# Nanobody replacements against a Leptospira DUF192 protein

The target is a DUF192 domain-containing protein from Leptospira: MFTRFCLSFLLFLVVVCKQAESFPSQTNTPEILFGSVADRVLKLEIANSPSTRATGLMYRTKLGEDEGMLFVFPRPDYLNFWMKNTLIPLSIGYFSEDMRLLESFDMKPNQTDEVYNASRPAMYALEVNQGWFAKHKIGKDAVLTLERKVSAKD

The starting nanobody, numbered sequentially along its chain, is: EVQLVESGGGLVQPGGSLRLSCAASGFTFSSSWMSWVRQAPGKGLEWIGRISASGSTRYNPSLESLVTISRDNSKNTLYLQMNSLRAEDTATYYCARDNVDPDKRYFLRSELVWGQGTTVTVSS

The predicted pose of the binder on its target:
């Protein structure tokens, strides 16, 4: 009885957070939060699981001017992205484990003969509309700041 | 079973050139994306470049002027041409099969399938 009650309380807190992603009545319910790169605010969709990272922004037809997707990995690695089934012209920024911009690329829609390789280990990738980094004069070592901590689910 | 066997390493003088080969078997080479990576003694792994299934290449910007990656699908062989070699290019050179999945937006270096490497020593 005590173990079921304590398990119910802890599972409720953990299960509510995780089951909000797995409830049968909610499919494709993205996790959204605000962040910034340097002084520029972004509304971010979070891709922090194998499935959400795998799909990314595939098949999307629009992305708001100051919107993006933040890919969150469980550990630093050399990230390699391509534009298969990705219709929006995007820029990608690779960020280090300490959330500093390492490099960025402009990526061509539907490009499957190009892979945009990180030259240093990164733990985050940020996708925004193509040209967003250049428009805001955001370069190497720019700091990614999030309104709350996010971690990879794997 | 997937096998990648590098060859063509050895001792070369500074300023010299060398072509490394990677013989592939156990998979459909002509449809696979391939990379070259190196590791200098006591250092971490450094990505050199990649070639797509259709032959499109991309290089580490710091090495782009020194290297050329090519492939011969009829021989299941990947090549790395290196020119103007320097002592700092002394390393073990590995070929790798990239883990490109058409249903995923990315792959990780940790997911690569690696050869055993061939050692290049640049010394006078």
């Amino acid at each position: 009885m005590f173990t079921r009650f304590c398990l119910s309380f802890l599972l409720f807190l953990v299960v509510v957070c995780k089951q909000a992603e797995s409830f049968p009545s909610q499919t494709n319910t993205p996790e959204i939060l605000f962040g910034s790169v340097a002084d520029r605010v972004l509304k971010l969709e979070i891709a922090n699981s194998p499935s959400t990272r795998a799909t990314g922004l595939m098949y999307r037809t629009k992305l708001g001017e100051d919107e993006g997707m933040l890919f969150v990995f469980p550990r630093p690695d050399y990230l390699n992205f391509w534009m298969k089934n990705t219709l929006i012209p995007l820029s990608i920024g690779y960020f280090s484990e300490d959330m500093r911009l390492l490099e960025s690329f402009d990526m061509k829609p539907n490009q499957t003969d190009e892979v945009y390789n990180a030259s240093r280990p990164a733990m985050y990738a940020l996708e925004v509309n193509q040209g967003w980094f250049a428009k805001h004069k955001i370069g190497k070592d720019a700091v990614l700041t999030l309104e709350r901590k996010v971690s990879a689910k794997d | 079973e997937v096998q990648l066997v590098e060859s063509g390493g050895g001792l070369v003088q500074p300023g010299g050139s060398l072509r490394l080969s990677c013989a592939a078997s156990g998979f459909t080479f002509s449809s696979s994306w391939m990379s070259w990576v190196r590791q200098a003694p006591g250092k971490g792994l450094e990505w050199i470049g990649r070639i797509s299934a259709s032959g499109s290449t991309r290089y580490n910007p710091s090495l782009e002027s020194l290297v050329t990656i090519s492939r011969d699908n009829s021989k299941n062989t990947l090549y790395l041409q290196m020119n103007s070699l320097r002592a700092e290019d002394t390393a073990t050179y590995y070929c790798a099969r990239d883990n490109v999945d058409p249903d995923k937006r990315y792959f990780l270096r940790s997911e690569l399938v690696w050869g055993q490497g061939t050692t290049v020593t640049v010394s006078s």

All structures and binding effects here come from computation, not measurement.

## CDR3 and the target surface around F81

Step 1 pairs S56→N in the binder's CDR2 with R105→Y in CDR3. All told, this variant is predicted to bind more weakly than the starting design, which remains the reference. N56 turns a packing contact with target D113 into a hydrogen bond. R105 lies against target A54, M58, F81 and T86, hydrogen bonds to T86 and forms a salt bridge with E127. Tyrosine fills that site and hydrogen bonds to target E127, but cannot pair with its charge. That may be the cost, although the replacements are not separated and binder R50 also loses its salt bridge to target E114.

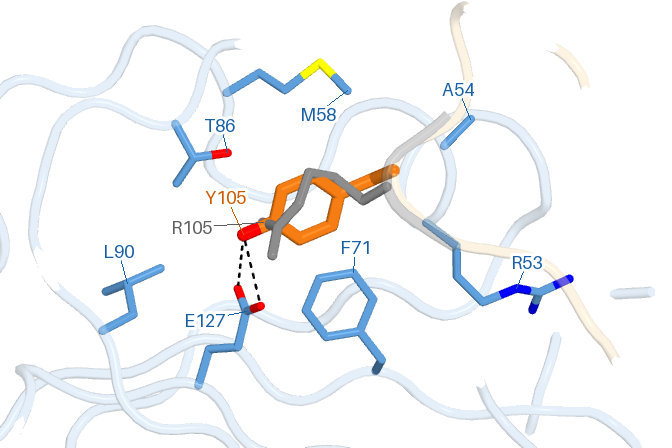
R105→Y with the old side chain in gray, the new one in orange, and target residues including M58, T86 and E127 in blue. Dashes in these pictures mark polar contacts in a single prediction; the text follows the consensus of the predictions, so the two can differ.

Step 2 makes P102→G, K104→R and L108→I. Bearing these replacements, the binder is expected to bind with about the same strength, so the reference stands. G102 gains a backbone hydrogen bond to target K84, and R104 repeats the lysine's contacts with target A54 and W82. I108 still rests on target F73 and D77 while also reaching L79. These positions seem to tolerate modest changes.

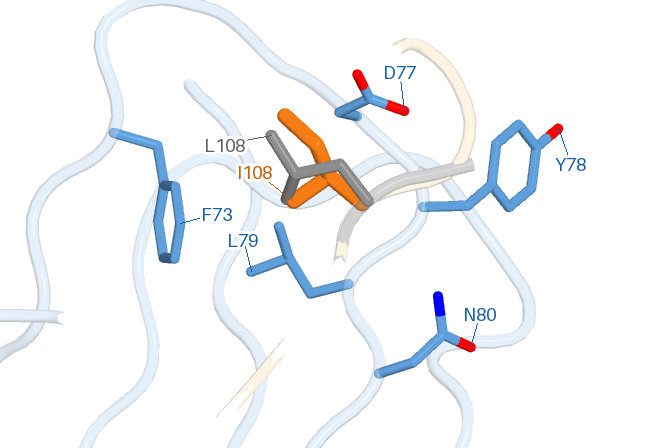
L108→I beside target F73, D77 and L79.

In step 3, introduce D101→Y, R105→S and S110→A, and what you get is a steep decline in predicted binding. The complex cannot be modelled reliably, so only the old contacts offer clues. Serine is too short to span the R105 site, alanine lacks the hydroxyl that S110 offers target D77, and D101 only grazes target W82. Losing the arginine is the likeliest cause.

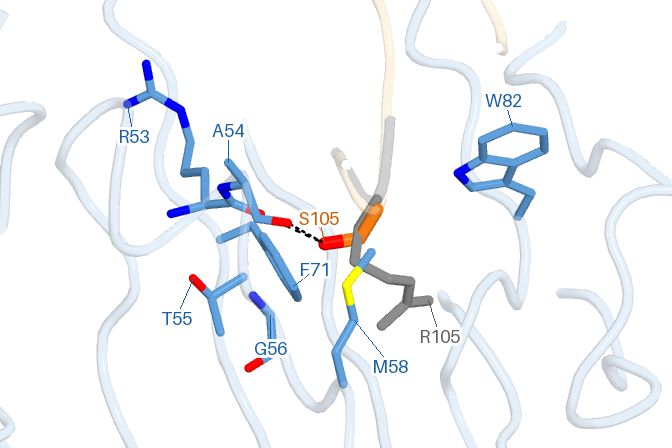
R105→S with target A54, M58 and W82.

Step 4 combines S54→Y, R105→Y and F107→Y. Taken as a whole, this variant is predicted to bind far less tightly than the reference, and no trustworthy arrangement emerges. In the reference, S54 hydrogen bonds to target D113, R105 pairs with target E127, and F107 lies over target N80 and V115. Since R105→Y does less harm in step 1, the other tyrosines probably add to the damage, perhaps by crowding.

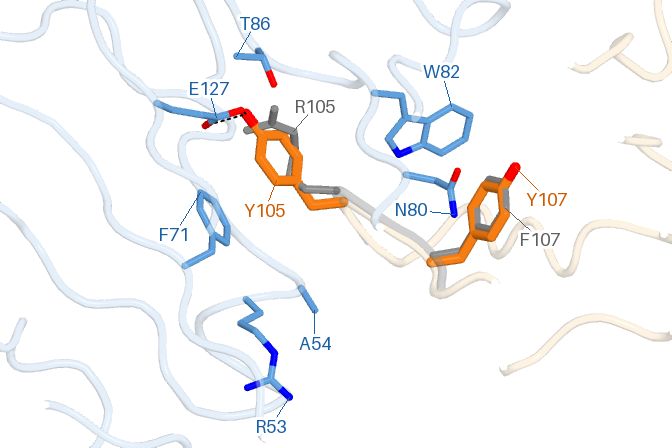
R105→Y and F107→Y with target N80, W82, T86 and E127.

Step 5 makes K104→L and Y106→V. For this variant, the computed strength of binding shrinks sharply, and its placement on the target is uncertain. K104 touches target A54 and bonds to target W82 through its backbone, which leucine could also do. Y106 hydrogen bonds to target R53 and nestles against target R53, F73 and F81. Valine has neither the ring nor the hydroxyl, making it the stronger suspect.

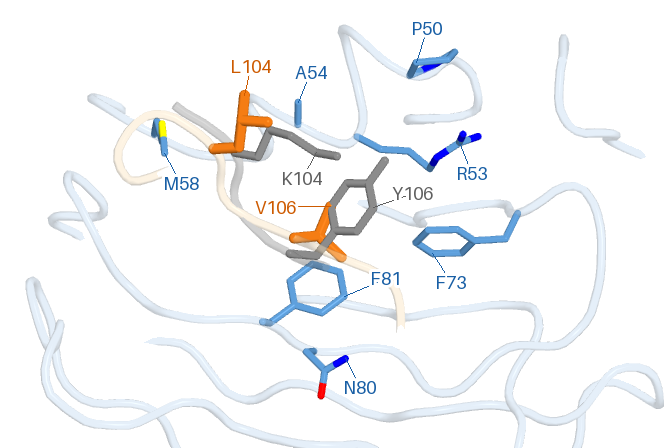
Y106→V and K104→L with target R53, A54, F73 and F81.

Step 6 tests S110→R alone. All told, the variant is predicted to bind much like the reference and is not kept. The serine's hydrogen bonds to target D77 give way to a salt bridge with it, plus a hydrogen bond to the backbone of target P76. However, the arginine also sits close to target R75, and repulsion between the two may cancel the gain.

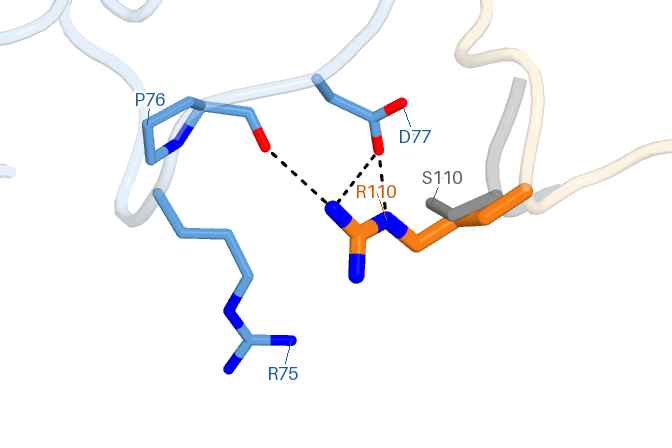
S110→R beside target R75, P76 and D77.

## The target's D113 to N117 stretch and the CDR3 flanks

Step 7 brings R50→F and S56→R in CDR2, with R109→L in CDR3. Bearing all three, the binder is predicted to bind far more strongly and becomes the reference. F50 gives up a salt bridge to target E114 and a hydrogen bond to the target V115 backbone, instead laying its ring on target V115 and N117. R56 takes over the charge pairing and reaches both target D113 and E114. L109 retains the backbone pairing and packing with target Y78, which framework W47 now touches too.

A plausible reading is that each side chain now suits its patch better, with a ring by the valine and a positive charge by the acids. No single replacement can be credited.

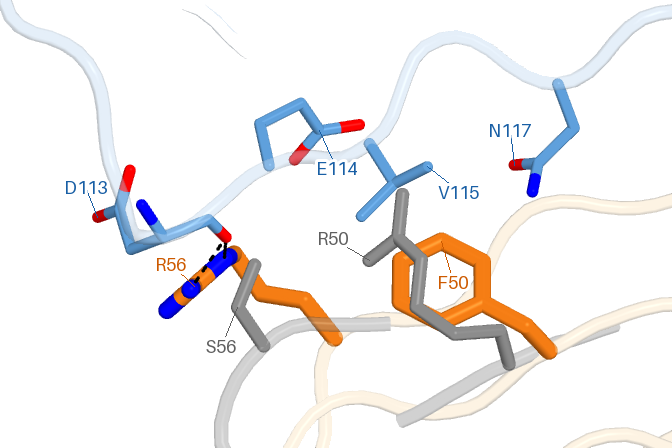
R50→F and S56→R with target D113, E114, V115 and N117.

In step 8, introduce R56→S, V100→F and L108→R, and the result is a decline in modelled binding. S56 loses both salt bridges and makes no lasting contact, while F100 leans on target W82 as valine does. R108 still touches target F73 and D77 but brings a positive charge near target R53 and R75. Lost attraction and added repulsion could both contribute.

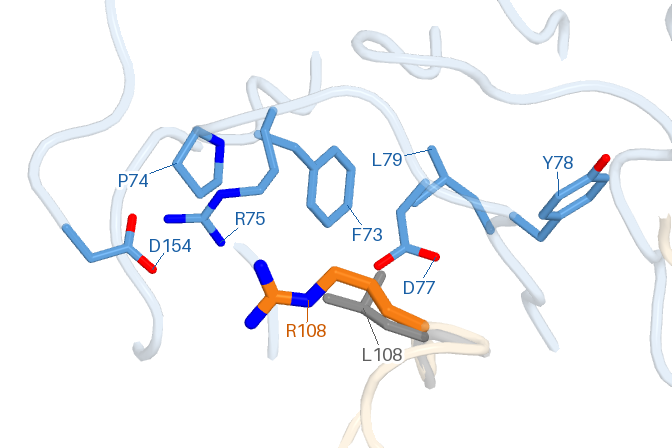
L108→R with target F73, R75, D77 and L79.

Step 9 combines R58→Y, V100→I and F107→L. Taken together, they are expected to leave the binder far less tightly bound than the reference. R58 forms a salt bridge with target E114, bonds to the target V115 backbone and touches target N117. Tyrosine offers just a hydrogen bond to the target D113 backbone. I100 stays on target W82, and L107 keeps its backbone bonds to target N80 but loses the ring's packing. The missing charge at 58 is a reasonable suspect, though leucine may share the blame.

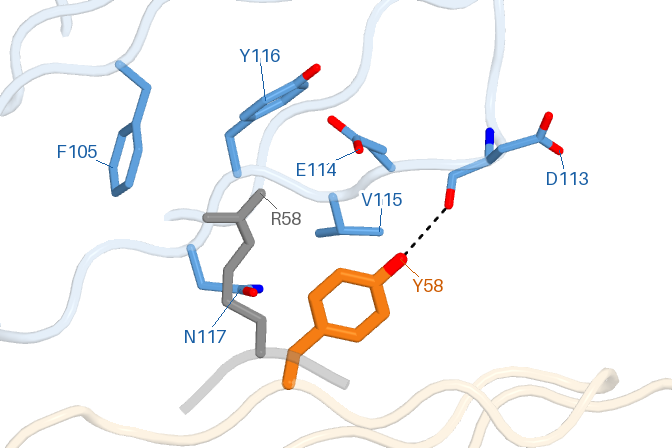
R58→Y with target D113, E114, V115 and N117.

## CDR1, CDR3 and the surroundings of target W82

Step 10 makes W33→I in CDR1 and D101→L in CDR3. For this variant, predicted binding strength drops a long way. W33 covers target W82, T112, D113 and V115, whereas isoleucine reaches only W82 and V115. Binder W47 and P61 also lose touch with target S119. Position 101 hardly meets the target with either side chain, so any cost there would be indirect, perhaps through loop shape.

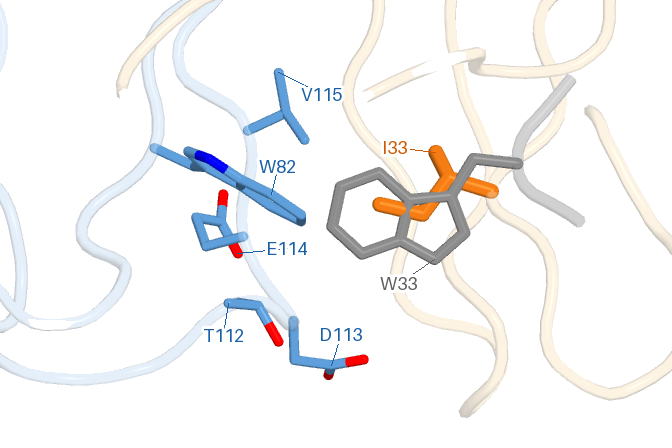
W33→I with target W82, T112, D113 and V115.

Step 11 pairs P102→Q with L109→I. All told, the variant is computed to bind more weakly. Q102 settles against target K84, which proline only brushes, and I109 preserves the backbone pairing and packing with target Y78. The contacts do not explain this loss.

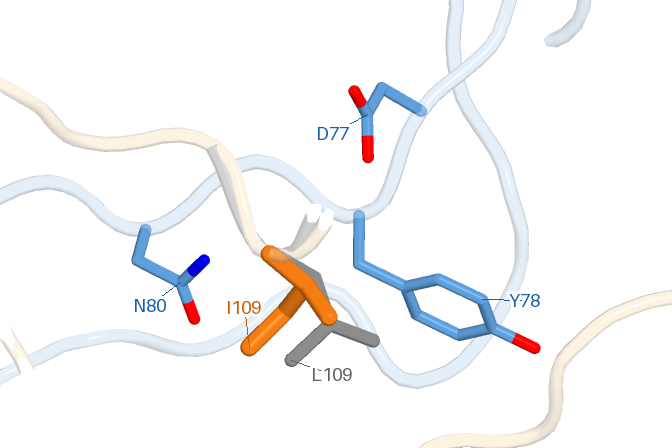
L109→I beside target D77, Y78 and N80.

Step 12 makes R58→I, D103→Q and R105→W. With these replacements, the binder is predicted to bind far less strongly, and there is no dependable model of the complex. D103 has little contact to lose, but R58 pairs with target E114 and R105 with target E127. Neither isoleucine nor tryptophan can form a salt bridge, which fits the earlier declines when either arginine is replaced.

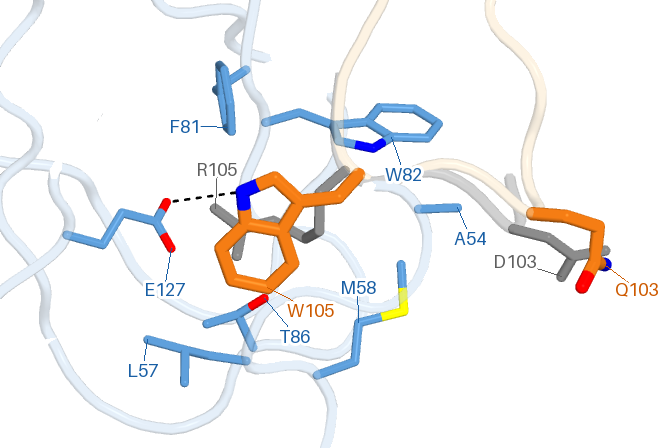
R105→W and D103→Q with target A54, M58, F81 and E127.

In step 13, introduce W33→H alone and you get an improvement in predicted binding, making this the new reference. The tryptophan's broad packing gives way to a hydrogen bond from histidine to the backbone of target T112. A compact polar ring may suit this partly polar surface better than a large hydrophobic one. The isoleucine of step 10 is also smaller than tryptophan, but its side chain cannot make that bond.

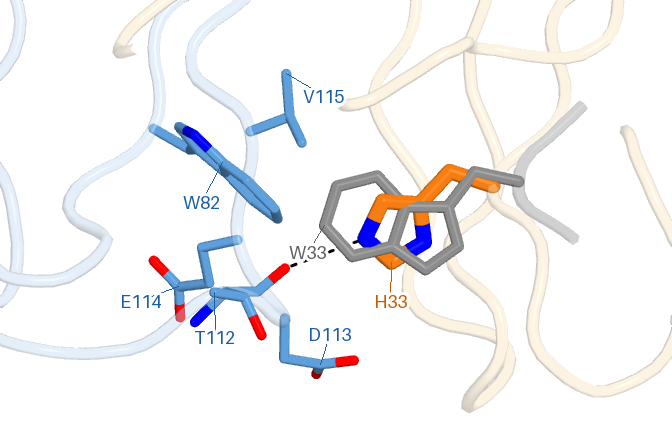
W33→H with target W82, T112, D113 and V115.

## CDR2 and CDR3 on either side of target V115

Step 14 makes F50→R, R56→S and V100→Y. Taken as a set, these are predicted to bind the target less tightly than the reference does. R50 recovers its bonds to target E114 and the V115 backbone and adds one to target N117, while Y100 touches target W82 and V115. Against that, the F50 ring is gone and S56 cannot form salt bridges with target D113 and E114. This agrees with steps 7 and 8 in favoring arginine at 56, although both reversions also put an aromatic residue at 100.

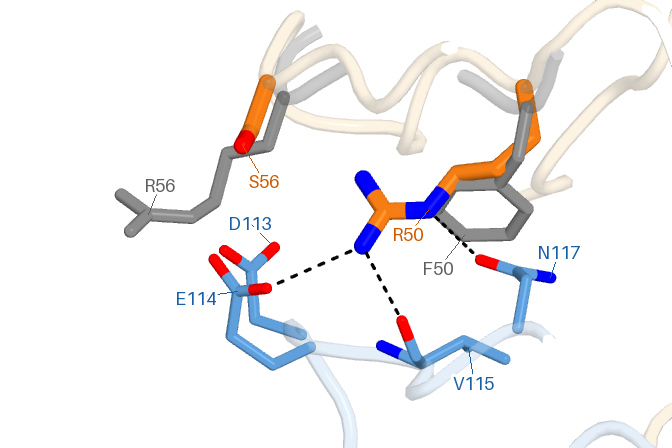
F50→R and R56→S with target D113, E114, V115 and N117.

Step 15 pairs F107→T with L112→S. For this variant, the modelled strength of binding grows, and both replacements are kept. T107 retains the backbone pairing with target N80 and exchanges the ring's packing for a side-chain hydrogen bond to that asparagine, something the leucine of step 9 cannot offer. Binder position 112 has no lasting target contact before or after, though an indirect contribution remains possible. H33 loses its bond to target T112, so that bond appears dispensable here.

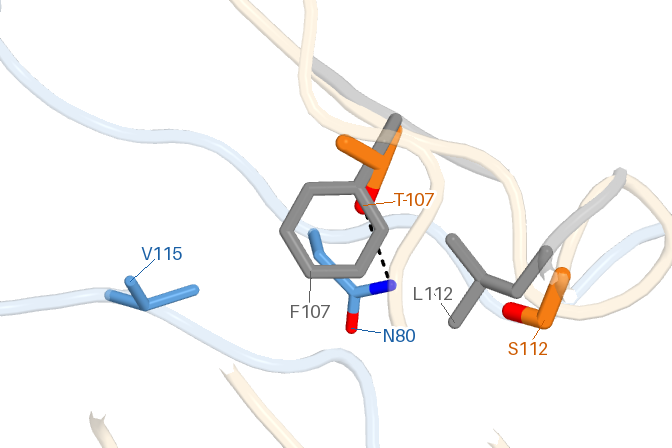
F107→T and L112→S with target N80 and V115.

## The whole interface

The best design comes from step 15 and is predicted to bind far more strongly than the start. It carries W33→H, R50→F, S56→R, F107→T, R109→L and L112→S: EVQLVESGGGLVQPGGSLRLSCAASGFTFSSSHMSWVRQAPGKGLEWIGFISASGRTRYNPSLESLVTISRDNSKNTLYLQMNSLRAEDTATYYCARDNVDPDKRYTLLSESVWGQGTTVTVSS

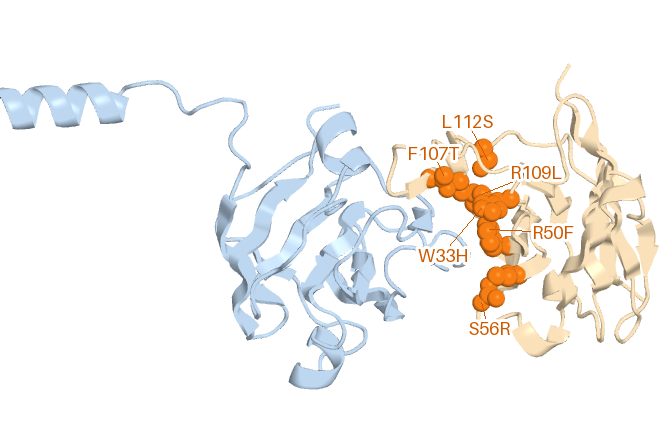
The final complex, with the target in pale blue, the binder in pale orange and side chains that differ from the start as orange spheres.

The predictions favor a CDR3 that pairs its backbone with target Y78, N80 and W82, anchored by arginine at 105 facing target E127 and tyrosine at 106 against target R53, F73 and F81. Further along, they favor a small hydrogen-bonding side chain at 107 and aliphatic ones at 108 and 109, with leucine the safer choice at 109.

In CDR2, the preferred combination is phenylalanine at 50 over target V115 and N117, with arginines at 56 and 58 facing the acidic target D113 and E114. In CDR1, histidine at 33 is the only gain isolated by a single replacement, so the other preferences are inferred from combinations.

The predictions argue against replacing binder R58 or R105 with neutral residues, shrinking Y106, or putting a positive charge at 108 near target R53 and R75. Extra packing is no guarantee of stronger predicted binding either, since the best design has smaller, more polar side chains at both 33 and 107.